The target was an SRCR domain-containing protein from an unclassified Streptomyces, possibly a single domain of it.

Target sequence: MASSIPEGTTSPAGLETELDRIEHALATGRLTTLTGTGGAGRTLLAIHAAGRVRSLYRDGVRWADLAPVHDDELLLATVCEAVGLGGRTRRGPVEALVEVVCEGLAEMHLLLVLDSCEHVRPGCAHLLGEILTTSPGLTVLATSGQPLGVRGEQCVGVLGAGADPGPGPRPPR

Starting binder sequence: GKVYMLMAVRPPDDDDDDDDDAGYNEIIDVVESEEELKKVKKKAEKYAKDRGLKLKIKTFDYPQ

Predicted structure:
């Protein structure tokens, strides 16, 4: 059976280990990118990590779904929507939209999740290069099949994507 | 299995250029069962309502 990696060690160890690595990366850097071949596994881990760390961010955790996003103007609009800056970002030159995001995030302390950057990786890299410079309270968790190529990016490889890393039985809360 | 992401949202359903059309997406809670969802949903609805936002629940399926 292709999913017959030892059951007792793969499901819970893979998820818990990856979540611990993600949390460590978020605590020690400002951009963490979940990489690897299984998009659903990366998204699942991002959701769990966001839930586990959300109380650490004064301005909360914001979610930008980039799976349907294939151009930079829509990328910026989607990010602005997620962070509450939508009014001035509906349409416009990409550089003007980046400046709106930079100005809007400069004083915030939040985690921004960029889910499924695959189709707009260069735009994400440009945006992140700008906003991580101007917004010291911003932390970013991205998911992408490949690294975004941003200075300071910490990549966490999601090896369980092909091994179907779904959570094992949960202990009672 | 399923994961439920509970979000406080203000969808940008107005394309006017005033700041009252700003979108908003905040994660309130993440739970992994319908039983847990029932326990937290009312509190999450109150959280969103107190801030002038709506609750949106996004569900993600994963293989067991």
């Amino acid at each position: 059976m292709a999913s017959s990696i030892p059951e007792g060690t793969t499901s819970p160890a893979g998820l818990e280990t990856e979540l611990d690595r993600i949390e460590h990366a978020l605590a020690t850097g400002r951009l963490t990118t979940l990489t690897g071949t299984g998009g659903a596994g990366r998204t699942l881990l991002a959701i769990h990590a966001a839930g586990r760390v959300r109380s650490l961010y004064r301005d909360g955790v914001r979610w930008a779904d980039l799976a349907p996003v294939h151009d930079d103007e829509l990328l910026l609009a989607t990010v602005c929507e997620a962070v509450g800056l939508g009014g001035r970002t509906r349409r416009g030159p990409v550089e003007a939209l980046v400046e709106v995001v930079c100005e809007g995030l400069a004083e915030m302390h939040l985690l921004l999740v960029l889910d499924s950057c695959e189709h707009v990786r260069p735009g994400c890299a440009h945006l992140l290069g700008e906003i991580l410079t101007t917004s010291p309270g911003l932390t970013v968790l991205a998911t992408s099949g490949q690294p975004l190529g941003v200075r300071g990016e910490q990549c966490v490889g999601v090896l369980g994507a092909g091994a179907d890393p779904g959570p094992g039985p949960r202990p009672p809360r | 299995g399923k994961v439920y992401m509970l979000m406080a949202v203000r969808p940008p359903d107005d394309d006017d250029d005033d700041d009252d059309d700003a979108g908003y997406n905040e994660i309130i809670d993440v739970v992994e069962s319908e039983e847990e969802l029932k326990k937290v949903k009312k509190k999450a609805e109150k959280y969103a309502k107190d801030r002038g936002l709506k609750l949106k629940i996004k569900t993600f399926d994963y293989p067991q």

Every structure and every statement about binding below came from prediction, and nothing was measured experimentally.

## Mutant 1

The starting binder received V3A+D21N+I28D+P63R. V3, in its first strand, lay against target L44 and H48, and the backbone of I28, in the second, hydrogen-bonded to target R54. In the loops, D21 grazed target G86 and G87, while P63 had no stable contact.

This variant gave a large loss of predicted affinity and could not be placed reliably on the target. Trimming a nonpolar contact and charging a strand position were both plausible causes.

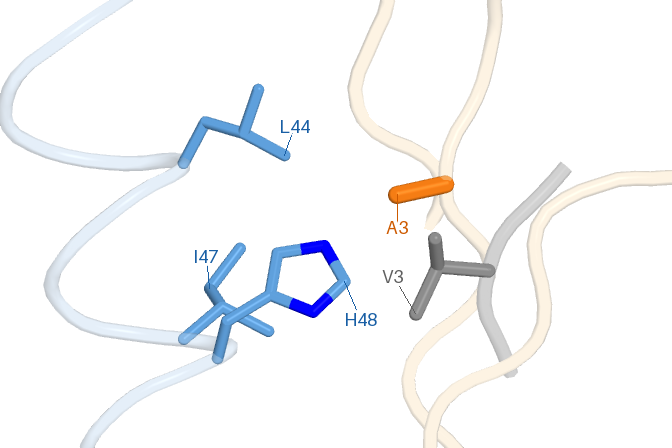
Binder V3A beside target L44, I47 and H48, with the old side chain gray, the new one orange and target residues blue. Only one of the repeated predictions is pictured each time, with dashes for its possible hydrogen bonds; a bond that most other predictions lack is treated as absent in the text.

## Mutant 2

D17P+D20P+A22F+F60H changed three positions in the binder's long acidic loop and one in its third strand. D17 brushed target R90, D20 had no lasting partner, A22 skimmed target G84 to G87, and F60 rested on target T43 and I47.

The mutant was classified as affinity-enhancing in the prediction and became the current lead. In a shifted pose, P20 and F22 formed backbone hydrogen bonds with target G86 and G87, respectively. P17 made no stable contact, and H60 retained target I47. The prolines may have stiffened the loop in a shape suited to this glycine-rich segment.

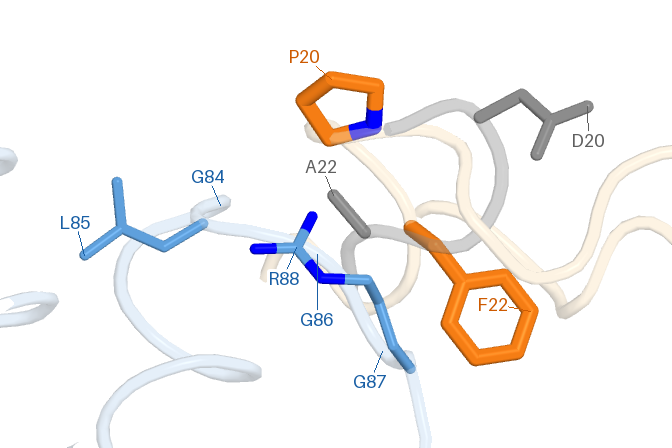
Binder A22F and D20P beside target G84 to R88.

## Mutant 3

In M5W+G23H, first-strand M5 had been nestled against target I47 and W63, and loop residue G23 had lightly touched target E81 and A82.

Adding these mutations was expected to make binding much weaker, and no dependable pose emerged. Rigid tryptophan may not have fitted where flexible methionine did, or the loop may have needed glycine's backbone freedom.

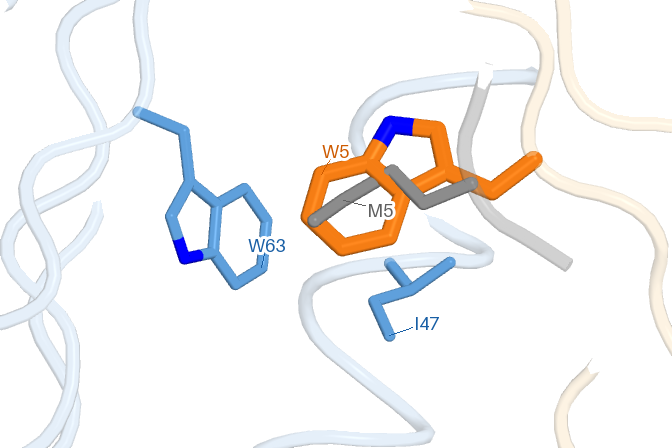
Binder M5W beside target I47 and W63.

## Mutant 4

I27V+E32D shortened two side chains. Second-strand I27 paired its backbone with target V61 and contacted both V61 and target W63. E32, in the following loop, leaned on target H48 and hydrogen-bonded to it.

The binder's modelled grip tightened, making this the current lead. V27 kept the isoleucine's contacts, whereas D32 only grazed target H48. The pose shifted, and binder H60 gained a hydrogen bond to the backbone of target A40 and contact with target L44. The shorter side chains probably let the sheet settle differently against the target helix.

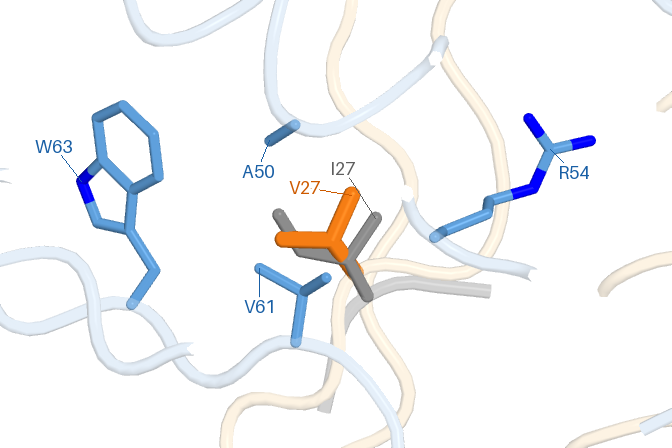
Binder I27V among target A50, R54, V61 and W63.

## Mutant 5

V27I+D32T restored isoleucine where V27 met target V61 and W63, and replaced the aspartate lying loosely by target H48.

Following these mutations, the target was predicted to be bound worse than by the current lead. I27 kept the same partners and T32 brushed target T9 and H48, but the pose moved. Binder H60 lost its bond to target A40 and its contacts with target T43 and L44. Together with mutant 4, this suggested that one extra carbon at position 27 could unseat H60, although position 32 changed both times.

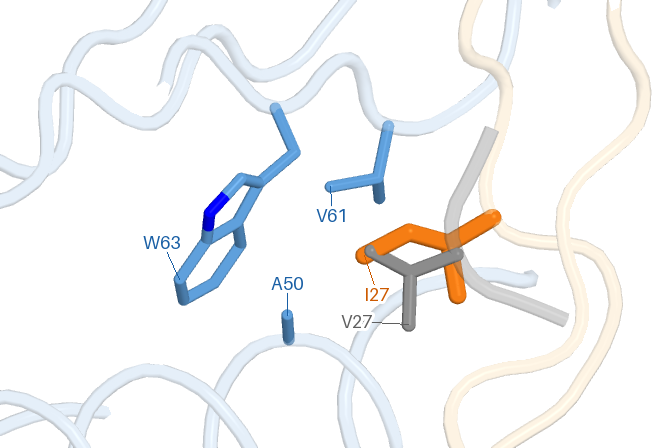
Binder V27I among target A50, V61 and W63.

## Mutant 6

V3I+R10G+E26Y+V30I altered three strand residues and loop residue R10, which had no stable contact. V3 lay against target L44, I47 and H48, and V30 against target I47 and G51. E26 skimmed target G60 to R62.

Predicted affinity fell steeply, and the binder's placement became uncertain. Enlarging two valines that faced the same helix may have crowded it, particularly since target G51 invites a close approach.

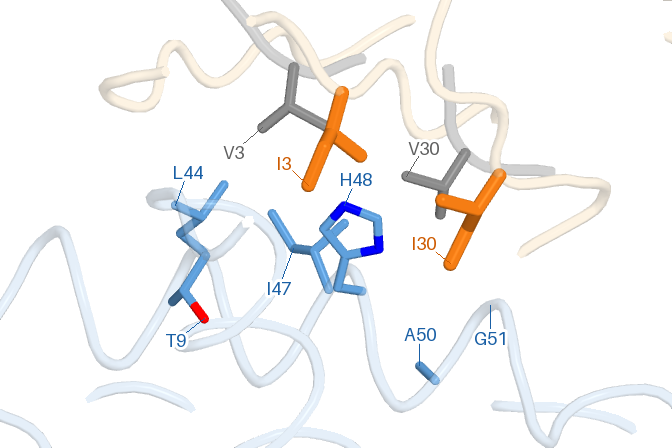
Binder V3I and V30I near target L44, I47, H48 and G51.

## Mutant 7

In F22S+H60F, the loop phenylalanine had only brushed target E81. H60 had hydrogen-bonded to the backbone of target A40 and contacted target A40, T43, L44 and I47.

The computed classification was affinity-reducing. S22 grazed target E81 and G87, F60 kept only target I47, and binder K58 lost its salt bridge with target D65. Phenylalanine cannot supply histidine's side-chain hydrogen bond, which likely contributed.

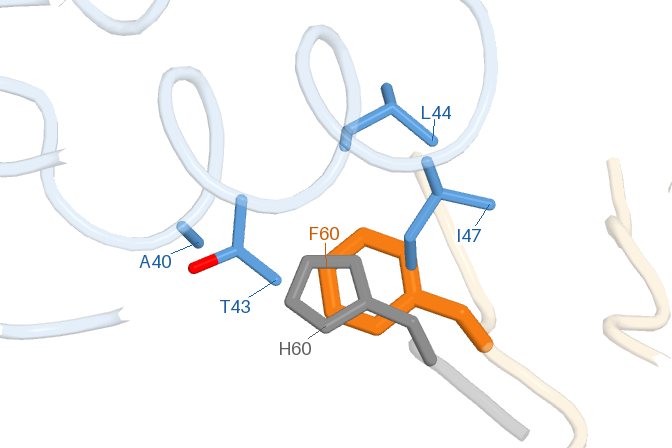
Binder H60F beside target A40, T43, L44 and I47.

## Mutant 8

D21Y+F22Q+D32E+I57V changed three loop residues that lay only loosely on the target: D21 by G86 and G87, F22 by E81, and D32 by H48. Third-strand I57 had no lasting contact.

These mutations were expected to weaken binding. Y21 reached target L74, Q22 skimmed target G86 and G87, and E32 contacted target P12 and H48, regaining its hydrogen bond to the latter. V57 stayed clear. The added contacts did not explain the loss.

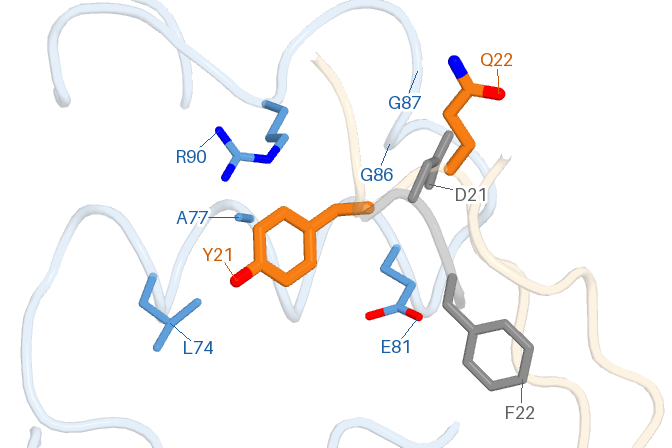
Binder D21Y and F22Q near target L74, E81, G86 and G87, with the old binder superimposed on the new pose.

## Mutant 9

D32M+Y62F removed polar groups from D32, which grazed target H48, and third-strand Y62, which rested on target L44.

The predicted grip stayed about as it was, and the current lead was retained. M32 lay against target P12 and H48, while F62 kept target L44 and added target R173. Binder F22 also gained a backbone bond with target G86 and contact with G87. The tyrosine hydroxyl appeared dispensable, and the extra contacts brought no net benefit.

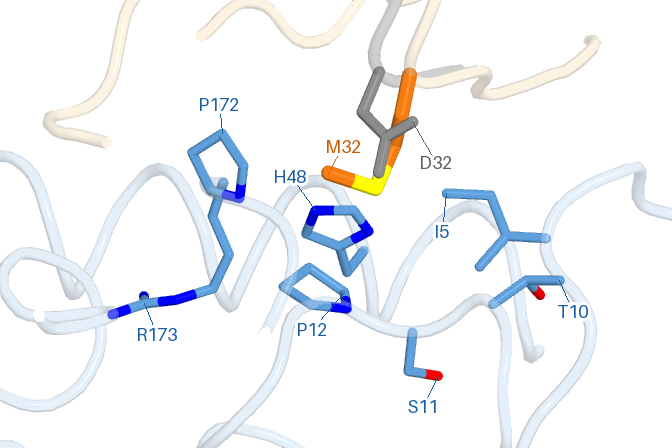
Binder D32M near target T10, P12, H48 and R173.

## Mutant 10

V3L+F22Y enlarged the valine facing target L44, I47 and H48 and added a hydroxyl to the loop ring near target E81.

The target was then expected to be held less well than by the current lead. L3 kept the valine's partners and Y22 rested on target G86, but the pose shifted and binder H60 lost its bond to target A40. That displacement offered a likely reason, though neither mutation could be singled out.

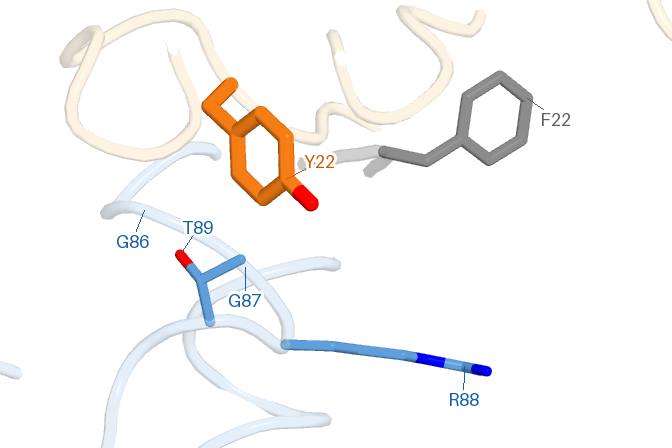
Binder F22Y beside target G86 to T89, with the old binder superimposed on the new pose.

## Mutant 11

I28L+A44H changed second-strand I28, whose backbone hydrogen-bonded to target R54, and A44, a binder helix residue without stable target contact.

The variant gained predicted affinity and became the current lead. L28 kept the backbone bond, and H44 remained off the interface. Binder Y24 lost a hydrogen bond to target R62, and binder K43 came near the like-charged target R54. These contacts did not account for the gain, which may have arisen within the binder's own fold.

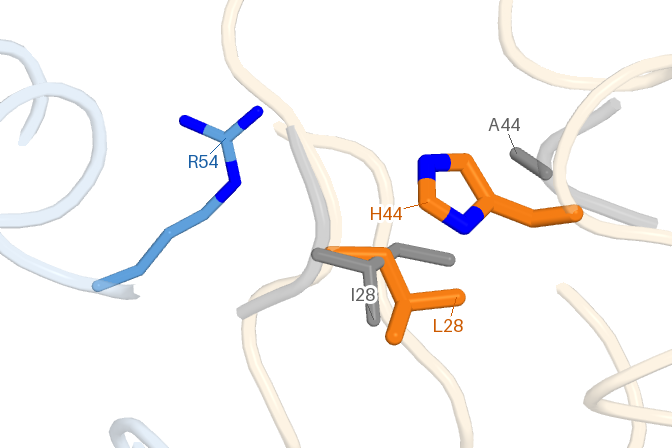
Binder I28L and A44H shown with target R54.

## Mutant 12

P20Y+F22Q+L28I+D32E acted on a lead in which P20 lay against target R88, and F22 contacted target E81, G86 and G87 with a backbone bond to G86. L28 held target R54 through its backbone, and D32 brushed target T10.

Prediction classed the mutant as affinity-reducing. Y20 took over the bond to target G86, Q22 only skimmed that loop, and I28 kept target R54. E32 contacted target T9 and hydrogen-bonded to H48. Binder N25 exchanged a bond to the backbone of target W63 for one with A82. Losing the phenyl ring's cover of the target loop may have outweighed the new bonds.

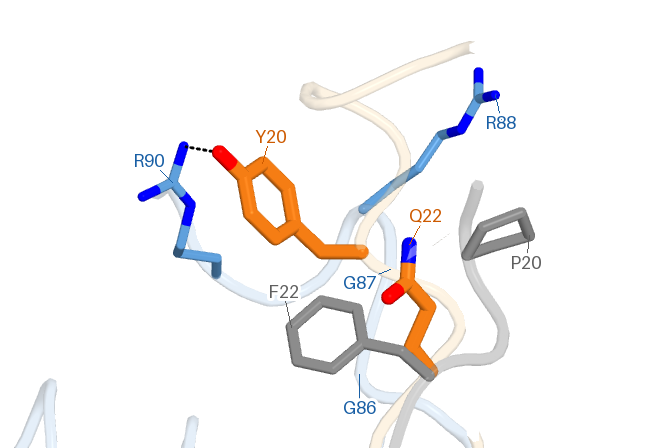
Binder P20Y and F22Q near target G86, G87, R88 and R90, with the old binder superimposed on the new pose.

## Mutant 13

In V3L+Y24R, the valine had contacted target L44 and I47. Loop residue Y24 had lain along target R62, with backbone hydrogen bonds to R62 and target E81.

Adding the pair was predicted to make little difference, so it was not kept. L3 additionally reached target H48, and binder N25 gained contact with target W63. R24 stayed against target R62 despite their like charges and preserved the bond to E81. Position 24 seemed to need a long or broad side chain more than a particular charge.

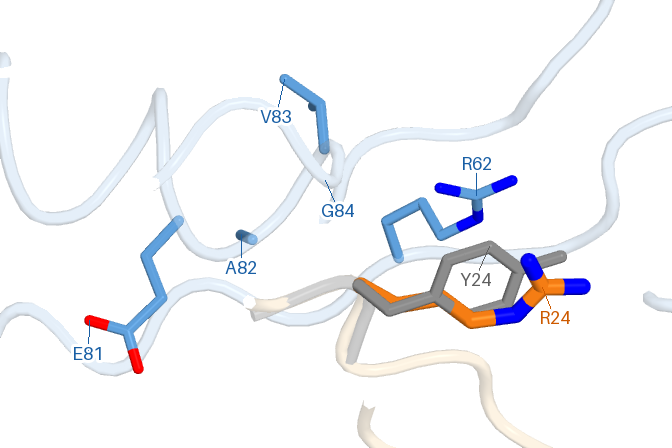
Binder Y24R beside target R62 and E81 to G84.

## Mutant 14

D19P+N25D replaced a loop aspartate that grazed target G87 and the asparagine opening the second strand. N25 had made hydrogen bonds to the backbone of target W63 and rested on target A82.

The modelled grip loosened greatly. P19 brushed target R88, and D25 kept only faint contacts. As the pose shifted, binder M7 reached target W63, but Y24 lost its contact with target R62 and its bond to E81, and H60 lost its bond to target A40. Aspartate lacks asparagine's amide donor and brought negative charge near target E81, which probably disrupted the strand pairing.

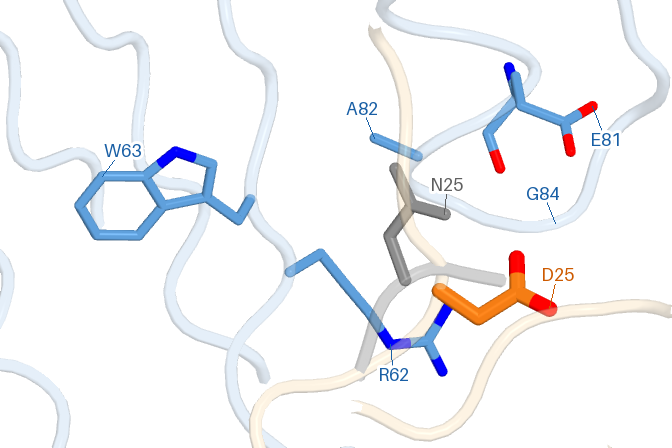
Binder N25D among target R62, W63, E81, A82 and G84.

## Mutant 15

V3I+G23R+D29Y+H60L touched several parts of the interface. V3 contacted target L44 and I47, G23 skimmed target E81 and G84, second-strand D29 formed a salt bridge with target R54, and H60 was bonded to target A40.

The target was predicted to be bound far worse than by the current lead. In a shifted pose, I3 added target H48, R23 met target E81, Y29 lay on target G8, and L60 retained target T43, L44 and I47. Binder N25 left target A82. Nonpolar contact apparently could not replace the lost salt bridge and hydrogen bond.

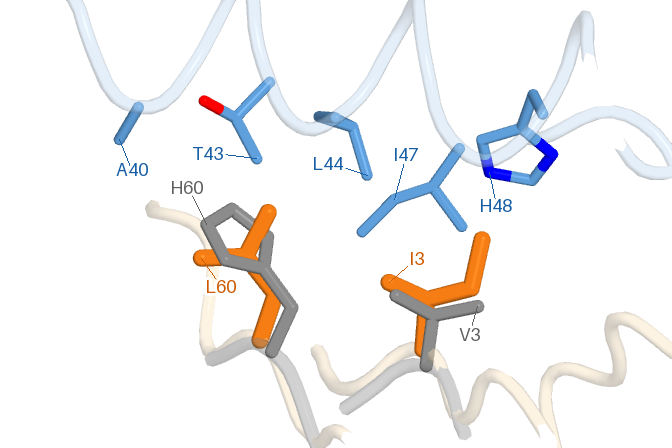
Binder H60L and V3I beside target A40, T43, L44, I47 and H48.

## Mutant 16

P20D+Y24W replaced the proline next to target R88 and the tyrosine lying along target R62.

Predicted affinity was near parity, leaving the current lead in place. D20 formed a salt bridge with target R88 and a backbone bond with G87. W24 reproduced the tyrosine's contacts, and binder E26 settled against target R62. An exposed salt bridge may merely have offset the loss of proline's rigidity.

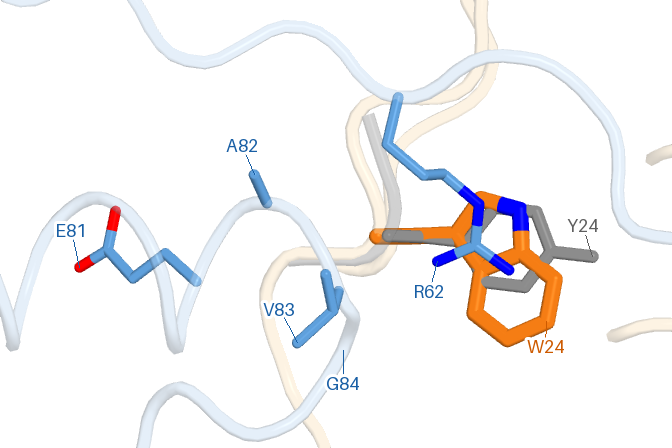
Binder Y24W beside target R62 and E81 to G84.

## Mutant 17

D19K+E26D changed two lightly engaged acids, D19 near target G87 and second-strand E26 alongside target D59 to R62.

The mutant was computed to be affinity-reducing. K19 had no stable contact. D26 bonded to the backbone of target V61 and formed a salt bridge with target R54, which also gained a bond to the backbone of binder V27. Binder D29 lost its own bridge to R54, so the arginine appeared to have switched partners without benefit. A lysine near the target's arginine-rich loop may also have been unfavorable.

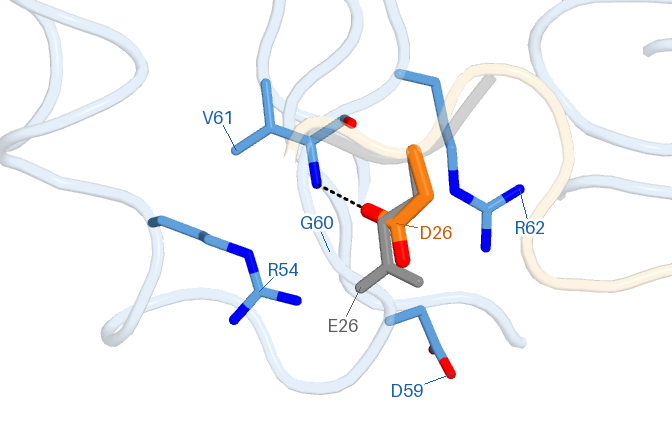
Binder E26D beside target R54 and D59 to R62.

## Mutant 18

M7W+G23N enlarged first-strand M7, which grazed target W63, and G23, which skimmed target E81 and G84.

With these mutations, binding was expected to be much weaker. W7 pressed against target W63, N23 against target E81, and binder E26 against target R62. However, binder V3 lost target L44, and N25 and H60 lost hydrogen bonds to the backbones of target W63 and A40, respectively. The added bulk probably propped the binder away from its anchors.

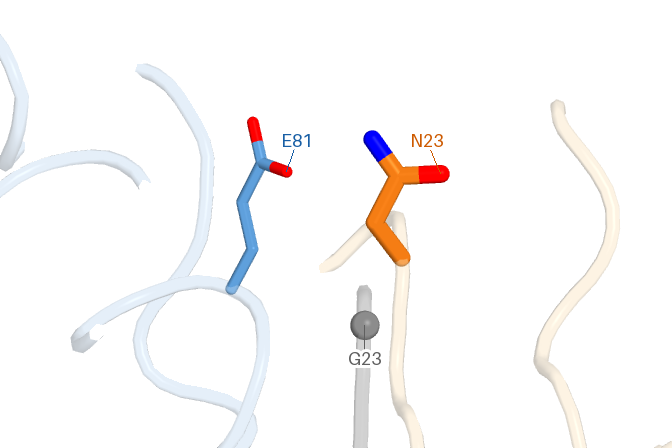
Binder G23N beside target E81.

## Mutant 19

E26F+L28D+H60T+P63I replaced E26 alongside target D59 to R62, L28 with its backbone bond to target R54, and H60 with its bond to target A40. P63, near the binder's end, had brushed target A161.

The predicted grip loosened sharply. F26 lay on target G60 and R62, D28 kept the backbone bond, T60 contacted only target L44, and I63 had no stable partner. Binder V3 gained target H48 and D32 bonded to target T10, but Y24 no longer lay against target R62. Threonine was probably too short to do histidine's job, and aspartate may have destabilized the second strand.

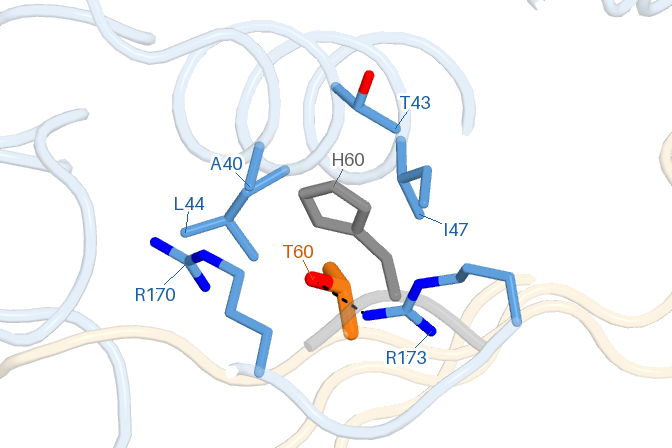
Binder H60T near target A40, T43, L44 and I47.

## Final design and target preferences

The best design was mutant 11, which carried D17P+D20P+A22F+F60H+I27V+E32D+I28L+A44H. It was predicted to bind far better than the starting binder, with a confidently modelled interface.

Final binder sequence: GKVYMLMAVRPPDDDDPDDPDFGYNEVLDVVDSEEELKKVKKKHEKYAKDRGLKLKIKTHDYPQ

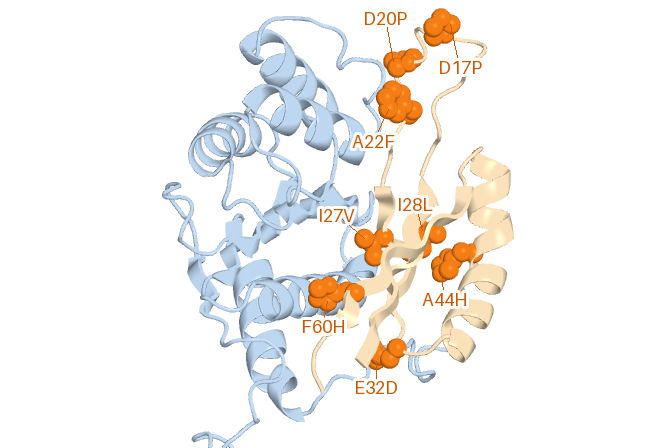
The final complex, with the target pale blue, the binder pale orange and side chains differing from the start as orange spheres.

The predictions favored a binder whose second strand paired with the target's V61 to W63 strand while its sheet covered the neighboring helix. Pairing relied on asparagine at binder position 25 and a compact valine at 27. Leucine at 28 and aspartate at 29 held target R54 through a backbone bond and a salt bridge. Binder V3, M5, V30 and an aromatic residue at 62 covered the nonpolar surface of target L44, I47, G51 and W63. Histidine was preferred at 60, and every mutant that lost its bond to target A40 had lower predicted affinity.

In the long loop, the predictions favored phenylalanine at binder position 22 against target G86 and G87, and glycine at 23. Position 24 accepted tyrosine, tryptophan or arginine along target R62, and position 20 accepted proline or aspartate beside target R88. Tryptophan at 5 or 7, isoleucine at 3, aspartate at 25 or 28, and replacements of G23 occurred only in mutants with large predicted losses, though always alongside other mutations. Overall, preserving the close fit and its polar anchors was favored over adding bulk or peripheral contacts.